The target is a BTB/POZ protein from Glomeromycetes.

Target sequence: MTTQLNLDRENEVMFAREETIILNVGGVKYETYPSTLTAFPDTLLGTMFQERNREMLHPKNGNEYFIDRNGYAFRYILEFYRNGKILWSDRADKNLVAVTREELDQEIDYFQIPVKDIAVTSV

Starting nanobody, numbered sequentially along the chain: QVQLVESGGGLVQAGGSLRLSCAASGRTSNINAMAWFRQAPGKEREFVAAVDRDGSTYYADSVKGRFTISRDNAKNTVFLQMNSLKPEDTAVYYCAADLLGLSVEYEGFYLYWGQGTQVTVSS

Predicted starting complex, target first:
């Protein structure tokens, strides 16, 4: 009687999805989960999006956060949060805006990304 | 990747003065503000004072007129001059660095923290 209903409620809560946010980095928009960022809590974005800080953040349209940084370089920063490392290449896909290693290094420094997780891929 | 080291704490009689120092090292160029927080036994940590990169200063109401925050010429060291000390100023004082630029008074936005220095004010 009560067990099946309670399991359905608990499963609903367990599988309730965290809502995404939009990071507007210099006009380039990225959609991700706050938990992606907080998995690395000792970084700038990992600190910012801690659950305890939610009420102190003032997003546009309820979920958009503007970051006045290089939006093209940010694709590598976000991949760090997703994969635990940065895979940078000096042979950019011609469908993507090229990012120099110096540009990437500036963003790594700004976002406080641990430097030991940078992998350079030449393909 | 910022290290903060406090100094200058100690025991002082009520009405006396102390000067706390906080030296920052490492990746300091992106610091938006440096601040002092304090935690008395059995109480939550509270904001005391901050100075931002523009030189603006901020004070908790409980210390206005008695405490002065300042920064040296190199901007890598901040000081808290504490005058007219009261027993209720007894606490561990923590130096902290803000890189977010969202609120200098909210501890949740501070990524880097020192180990703290004890200040004890006796009558």
């Amino acid at each position: 009687m009560t067990t099946q209903l309670n399991l359905d409620r608990e499963n609903e809560v367990m599988f309730a999805r965290e809502e995404t946010i939009i990071l507007n980095v210099g006009g380039v928009k990225y959609e991700t989960y706050p938990s992606t960022l907080t998995a690395f809590p000792d970084t700038l974005l990992g600190t910012m999006f801690q659950e305890r800080n939610r009420e102190m953040l003032h997003p546009k349209n309820g979920n958009e956060y503007f970051i006045d940084r290089n939006g093209y370089a940010f694709r590598y920063i976000l991949e760090f949060y997703r994969n635990g490392k940065i895979l940078w290449s000096d042979r950019a896909d011609k469908n993507l805006v090229a990012v120099t290693r110096e540009e990437l290094d500036q963003e790594i420094d700004y976002f406080q990304i641990p430097v030991k997780d940078i992998a350079v891929t030449s393909v | 990747q910022v290290q903060l080291v406090e100094s200058g704490g100690g025991l002082v009689q009520a009405g006396g003065s102390l000067r706390l120092s906080c030296a920052a090292s490492g990746r300091t160029s992106n610091i938006n503000a440096m601040a002092w927080f304090r935690q008395a036994p059995g109480k939550e940590r509270e904001f005391v004072a901050a100075v931002d990169r523009d030189g603006s200063t901020y004070y908790a109401d409980s210390v206005k007129g008695r405490f002065t925050i300042s920064r040296d010429n190199a901007k890598n060291t901040v000081f808290l001059q504490m005058n007219s000390l009261k027993p209720e100023d007894t606490a561990v004082y923590y130096c902290a660095a803000d890189l977010l630029g969202l609120s200098v008074e909210y501890e949740g936005f501070y990524l880097y923290w020192g180990q703290g220095t004890q200040v004890t004010v006796s009558s």

All structures and outcomes here are computed rather than measured, with each mutation judged by the interface of its predicted complex.

## Trial 1: Opposite charges

Q: What does L102→R/Y110→E do in the binder's CDR3?

A: It gives a large predicted loss. Binder L102 rests against target M48, while binder Y110 only grazes target T47. The variant cannot be placed reliably, perhaps because a charge replaces a hydrophobic contact, though either mutation could be responsible.

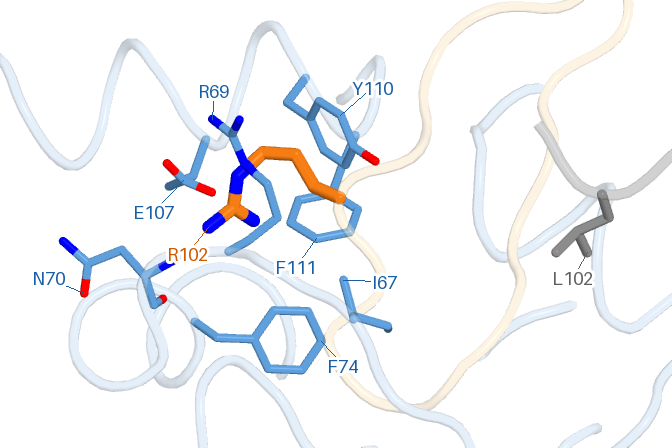
L102→R overlaid on the parent pose near target R69, E107 and Y110, with the old side chain gray, the new one orange and target residues blue. In every panel, a dashed line is a polar contact in that particular model; a bond that most other predictions lack is treated as absent in the text.

## Trial 2: Two positive charges

Q: How does the binder fare with N30→R/G108→K, in CDR1 and CDR3?

A: It is predicted to bind much worse. In the parent sequence, N30 hydrogen-bonds to target D109, and the backbone of G108 to target N53. Long side chains may disturb either bond, but no dependable pose emerges to show how.

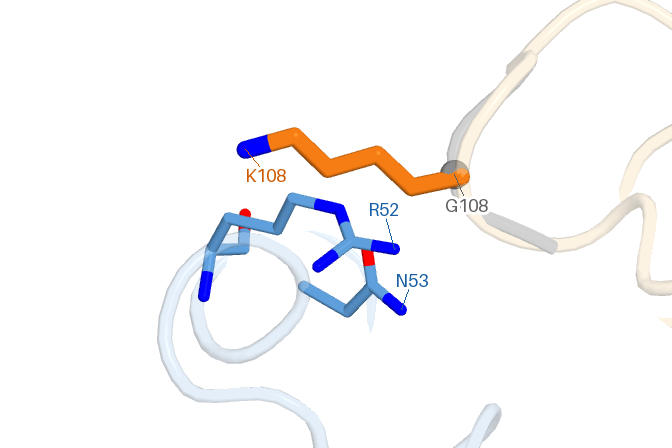
G108→K overlaid on the parent pose beside target R52 and N53.

## Trial 3: CDR1 and CDR2

Q: What about N30→G/S56→K?

A: The predicted loss is large. Glycine removes the binder amide that bonds to target D109, whereas binder S56, in CDR2, has no consistent contact to lose. The binding mode becomes uncertain, and this trial cannot separate the two mutations.

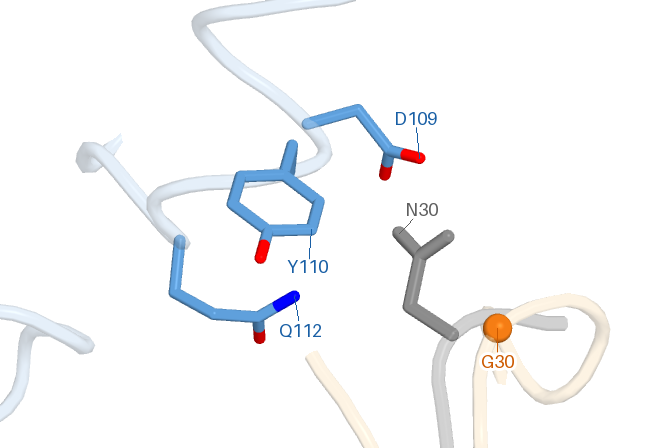
N30→G on the parent pose, with target D109, Y110 and Q112.

## Trial 4: Histidine at 108

Q: How does G108→H affect the complex?

A: It is predicted to destabilize it severely. Binder G108 meets target N53 through its backbone, and histidine leaves no convincing pose. This stretch of CDR3 may need glycine's small size or backbone freedom.

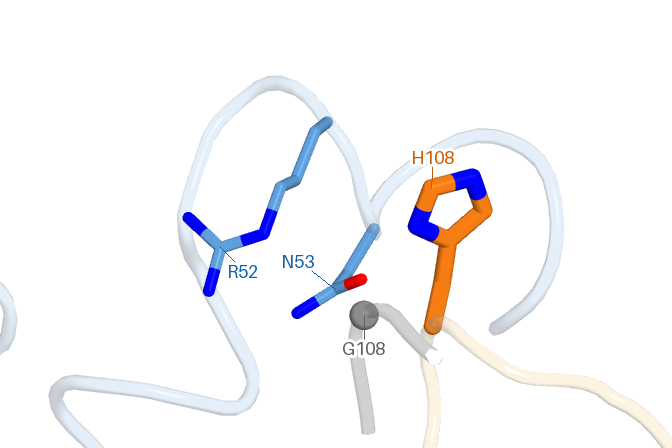
G108→H beside target R52 and N53.

## Trial 5: Serine at 30

Q: What follows from N30→S alone?

A: A large predicted loss, with the binder's placement unresolved. Serine can hydrogen-bond, but it is shorter than asparagine and may not reach target D109, a contact this parent sequence seems to depend on.

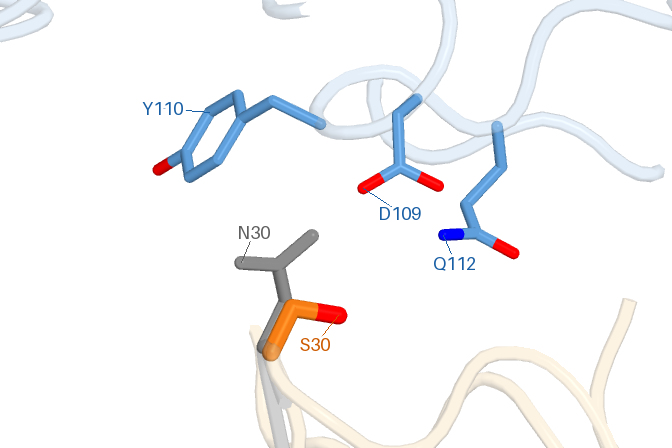
N30→S overlaid on the parent pose near target D109, Y110 and Q112.

## Trial 6: Two leucines

Q: What happens with the hydrophobic swaps L99→I/L111→F in CDR3?

A: The variant is predicted to bind worse. Both binder leucines lie against target Q112, and L111 also meets target D42 and T43. Isoleucine branches nearer the backbone and phenylalanine is bulkier, so shape may be the problem, although the new pose is too uncertain to tell.

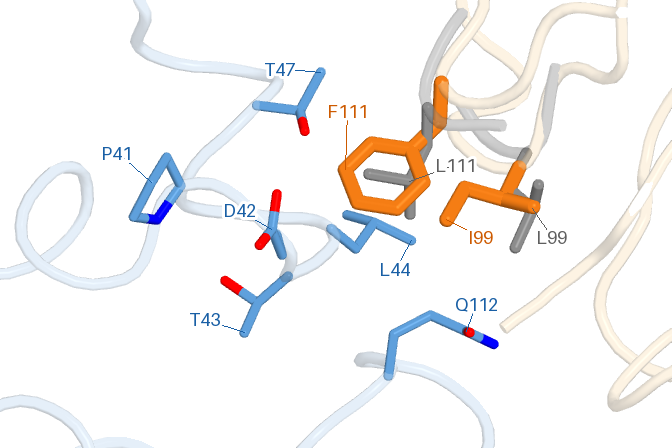
L99→I/L111→F with target D42, T43, L44 and Q112.

## Trial 7: Neighbouring aromatics

Q: How does CDR3 respond to F109→Y/Y110→R?

A: Predicted binding falls sharply, and no clear pose remains. Binder F109 nestles against target N53, M56 and L57, a largely nonpolar patch where an added hydroxyl could be costly. The new arginine, at a position that hardly touches the target, may also contribute.

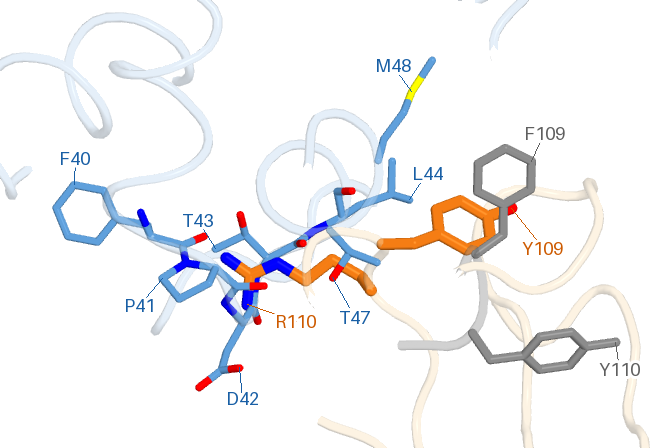
F109→Y/Y110→R on the parent pose, with target L44, T47 and M48.

## Trial 8: Glycine at 30

Q: What does N30→G do by itself?

A: It is predicted to bind much worse. The side chain that bonds to target D109 is gone, and the binder has no settled placement. Trial 3's lysine is therefore not needed for a loss of this size.

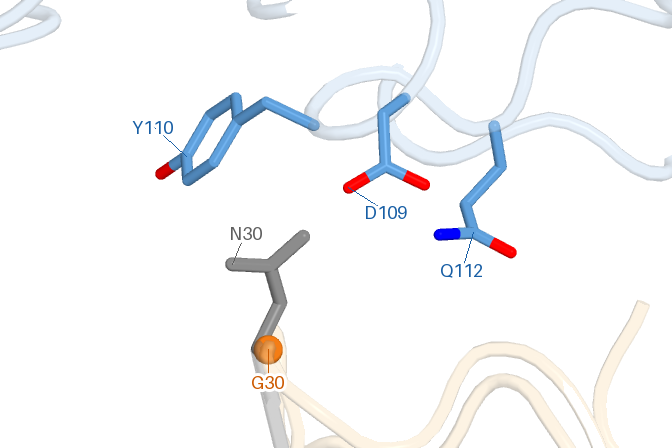
N30→G overlaid on the parent pose beside target D109, Y110 and Q112.

## Trial 9: Isoleucine at 109

Q: What is the effect of F109→I?

A: The mutation is predicted to destabilize the complex greatly, leaving its geometry in doubt. Isoleucine is still hydrophobic, but probably cannot cover target N53, M56 and L57 as the flat ring does.

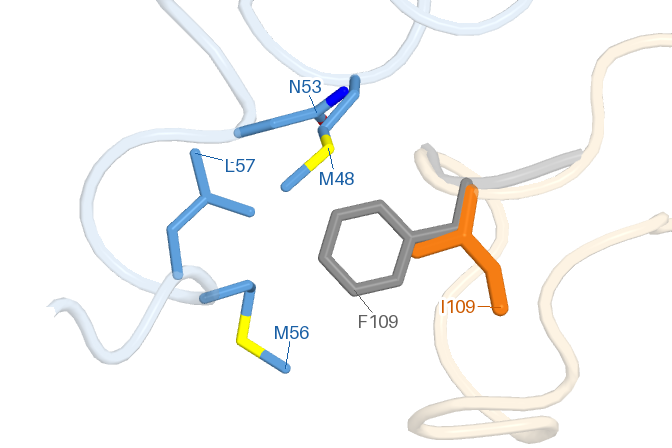
F109→I on the parent pose among target M48, N53, M56 and L57.

## Trial 10: Aspartate at 99

Q: Where does L99→D lead?

A: To a large predicted loss, so the starting nanobody remains the parent sequence. Binder L99 sits against target Q112, and the variant has no reliable fit. Stripping water from a short, charged side chain is a plausible cost.

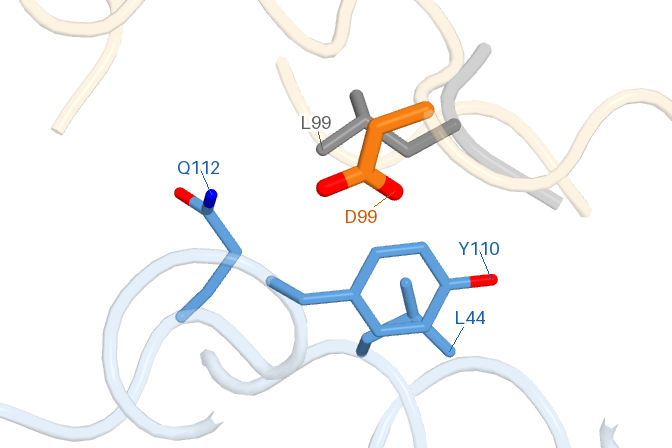
L99→D overlaid on the parent pose near target L44, Y110 and Q112.

## Trial 11: Serine and phenylalanine

Q: How does the pair N30→S/L99→F fare?

A: It brings a predicted gain and becomes the parent sequence. Binder F99 keeps the contact with target Q112 and also reaches the hydrophobic target L44. Binder S30 gives up the bond to target D109 and settles against target Y110. Nearby, binder R27 gains a hydrogen bond to the backbone of target I108, and both touches target Q112 and bonds to it through its own backbone.

Since N30→S alone is a large predicted loss, phenylalanine makes the difference, probably by filling more of the interface. Whether serine helps alongside it is untested.

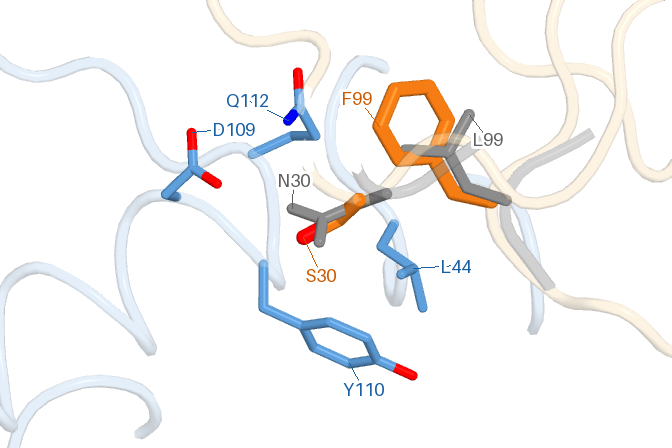
N30→S/L99→F with target L44, D109, Y110 and Q112.

## Trial 12: Two phenylalanines

Q: What does F99→K/F109→S do to the new parent sequence?

A: The result is predicted to bind far worse, with no trustworthy pose. The binder loses one ring from target L44 and Q112, and another from target N53, M56 and L57. Polar replacements likely cannot supply that packing, though their separate costs are unknown.

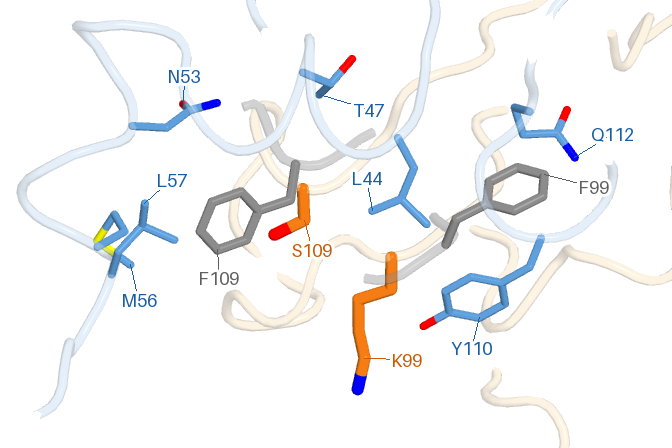
F99→K/F109→S on the parent pose, with target L44, M56, L57 and Q112.

## Trial 13: Histidine at 106

Q: What comes of exchanging CDR3 rings with Y106→H?

A: A large predicted loss. Binder Y106 hydrogen-bonds to target N53 and the backbone of target R52, while leaning on target N53 and M56. Histidine may be too short to do both jobs, and the variant's placement is unclear.

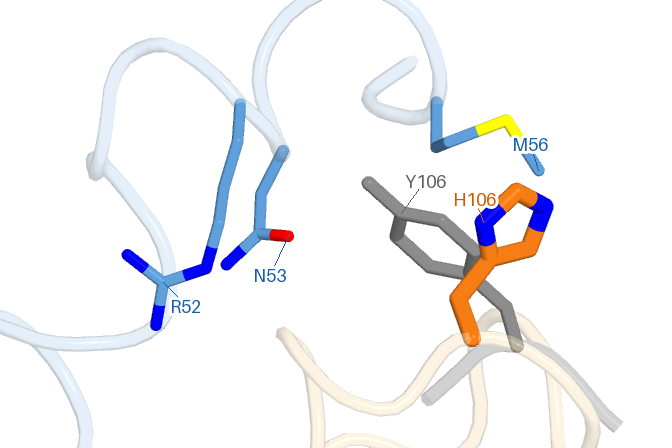
Y106→H beside target R52, N53 and M56.

## Trial 14: Serine at 106

Q: And Y106→S, which keeps a hydroxyl?

A: This is predicted to destabilize the complex heavily, with no well-defined pose. Serine has no ring to lay against target M56, and its hydroxyl sits close to the backbone. Both replacements suggest that tyrosine's reach matters.

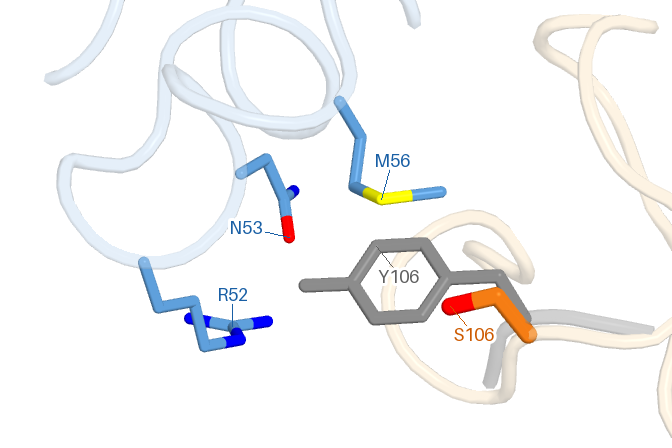
Y106→S overlaid on the parent pose near target R52, N53 and M56.

## Trial 15: Aspartate at 103

Q: What does S103→D change in CDR3?

A: The binder is predicted to bind better, and the mutation joins the parent sequence. Binder S103 has no persistent target contact, and D103 only brushes target M56. These contacts do not explain the gain.

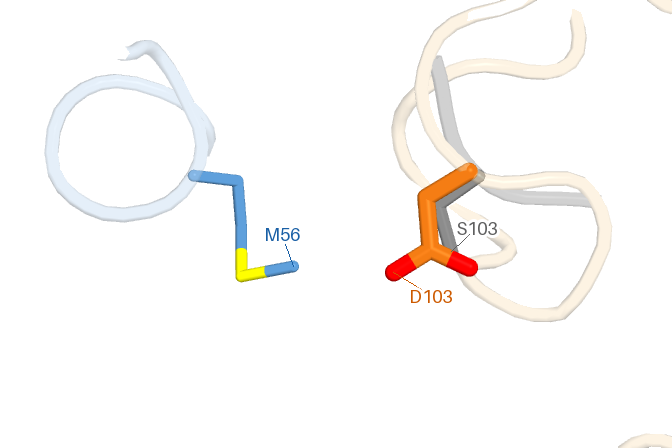
S103→D near target M56.

## Trial 16: Two small hydroxyls

Q: How does S30→T/L111→S compare with the parent sequence?

A: It is a predicted loss and is not kept. Binder T30 stays against target Y110 and adds hydrogen bonds to target Q112 and the backbone of target D109. Binder S111 bonds to target T47 but gives up leucine's packing against target D42, T43 and Q112.

Elsewhere, binder Q1, G108 and Y112 find new hydrogen bonds, while those from binder S29 to target D109 and binder Y112 to target Q112 disappear. Lost packing may outweigh the new bonds, but neither mutation is tested alone.

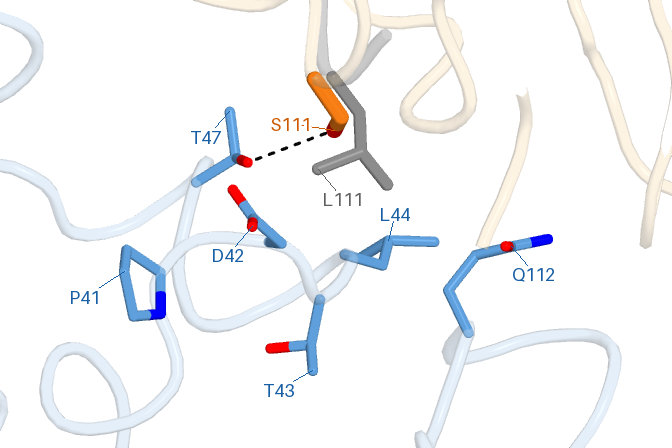
L111→S with target D42, T43, T47 and Q112.

## What this target wants

The best design comes from trial 15. It carries N30→S/L99→F/S103→D and is predicted to bind far better than the starting nanobody.

Final sequence: QVQLVESGGGLVQAGGSLRLSCAASGRTSSINAMAWFRQAPGKEREFVAAVDRDGSTYYADSVKGRFTISRDNAKNTVFLQMNSLKPEDTAVYYCAADFLGLDVEYEGFYLYWGQGTQVTVSS

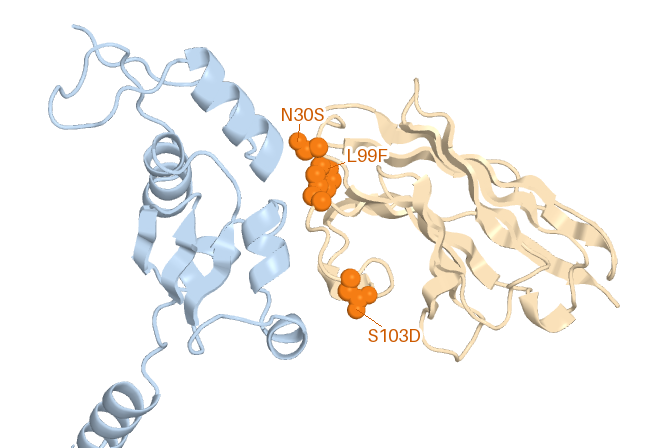
The final complex, with the target pale blue, the binder pale orange and the mutated side chains as orange spheres.

The predictions favor a CDR3 rich in aromatic and hydrophobic side chains. Binder F99 spans target L44 and Q112, binder F109 covers target N53, M56 and L57, and binder Y106 combines packing with hydrogen bonds around target R52 and N53. Binder leucines 100 and 102 cover the target's L44 and M48 patch, while binder L111 and Y112 meet target Q112. Glycine is preferred at binder position 108, and aspartate at 103 for reasons that remain unclear.

In CDR1, the modelled interface is more polar: binder R27 forms a salt bridge with target D109, and binder S29 hydrogen-bonds to the same residue. Serine at binder position 30 works with F99, but not with L99.

The predictions argue against charge at binder position 99, smaller side chains at 106 or 109, and bulk at 108. More tentatively, since the evidence comes from paired mutations, they favor keeping the leucines at 102 and 111.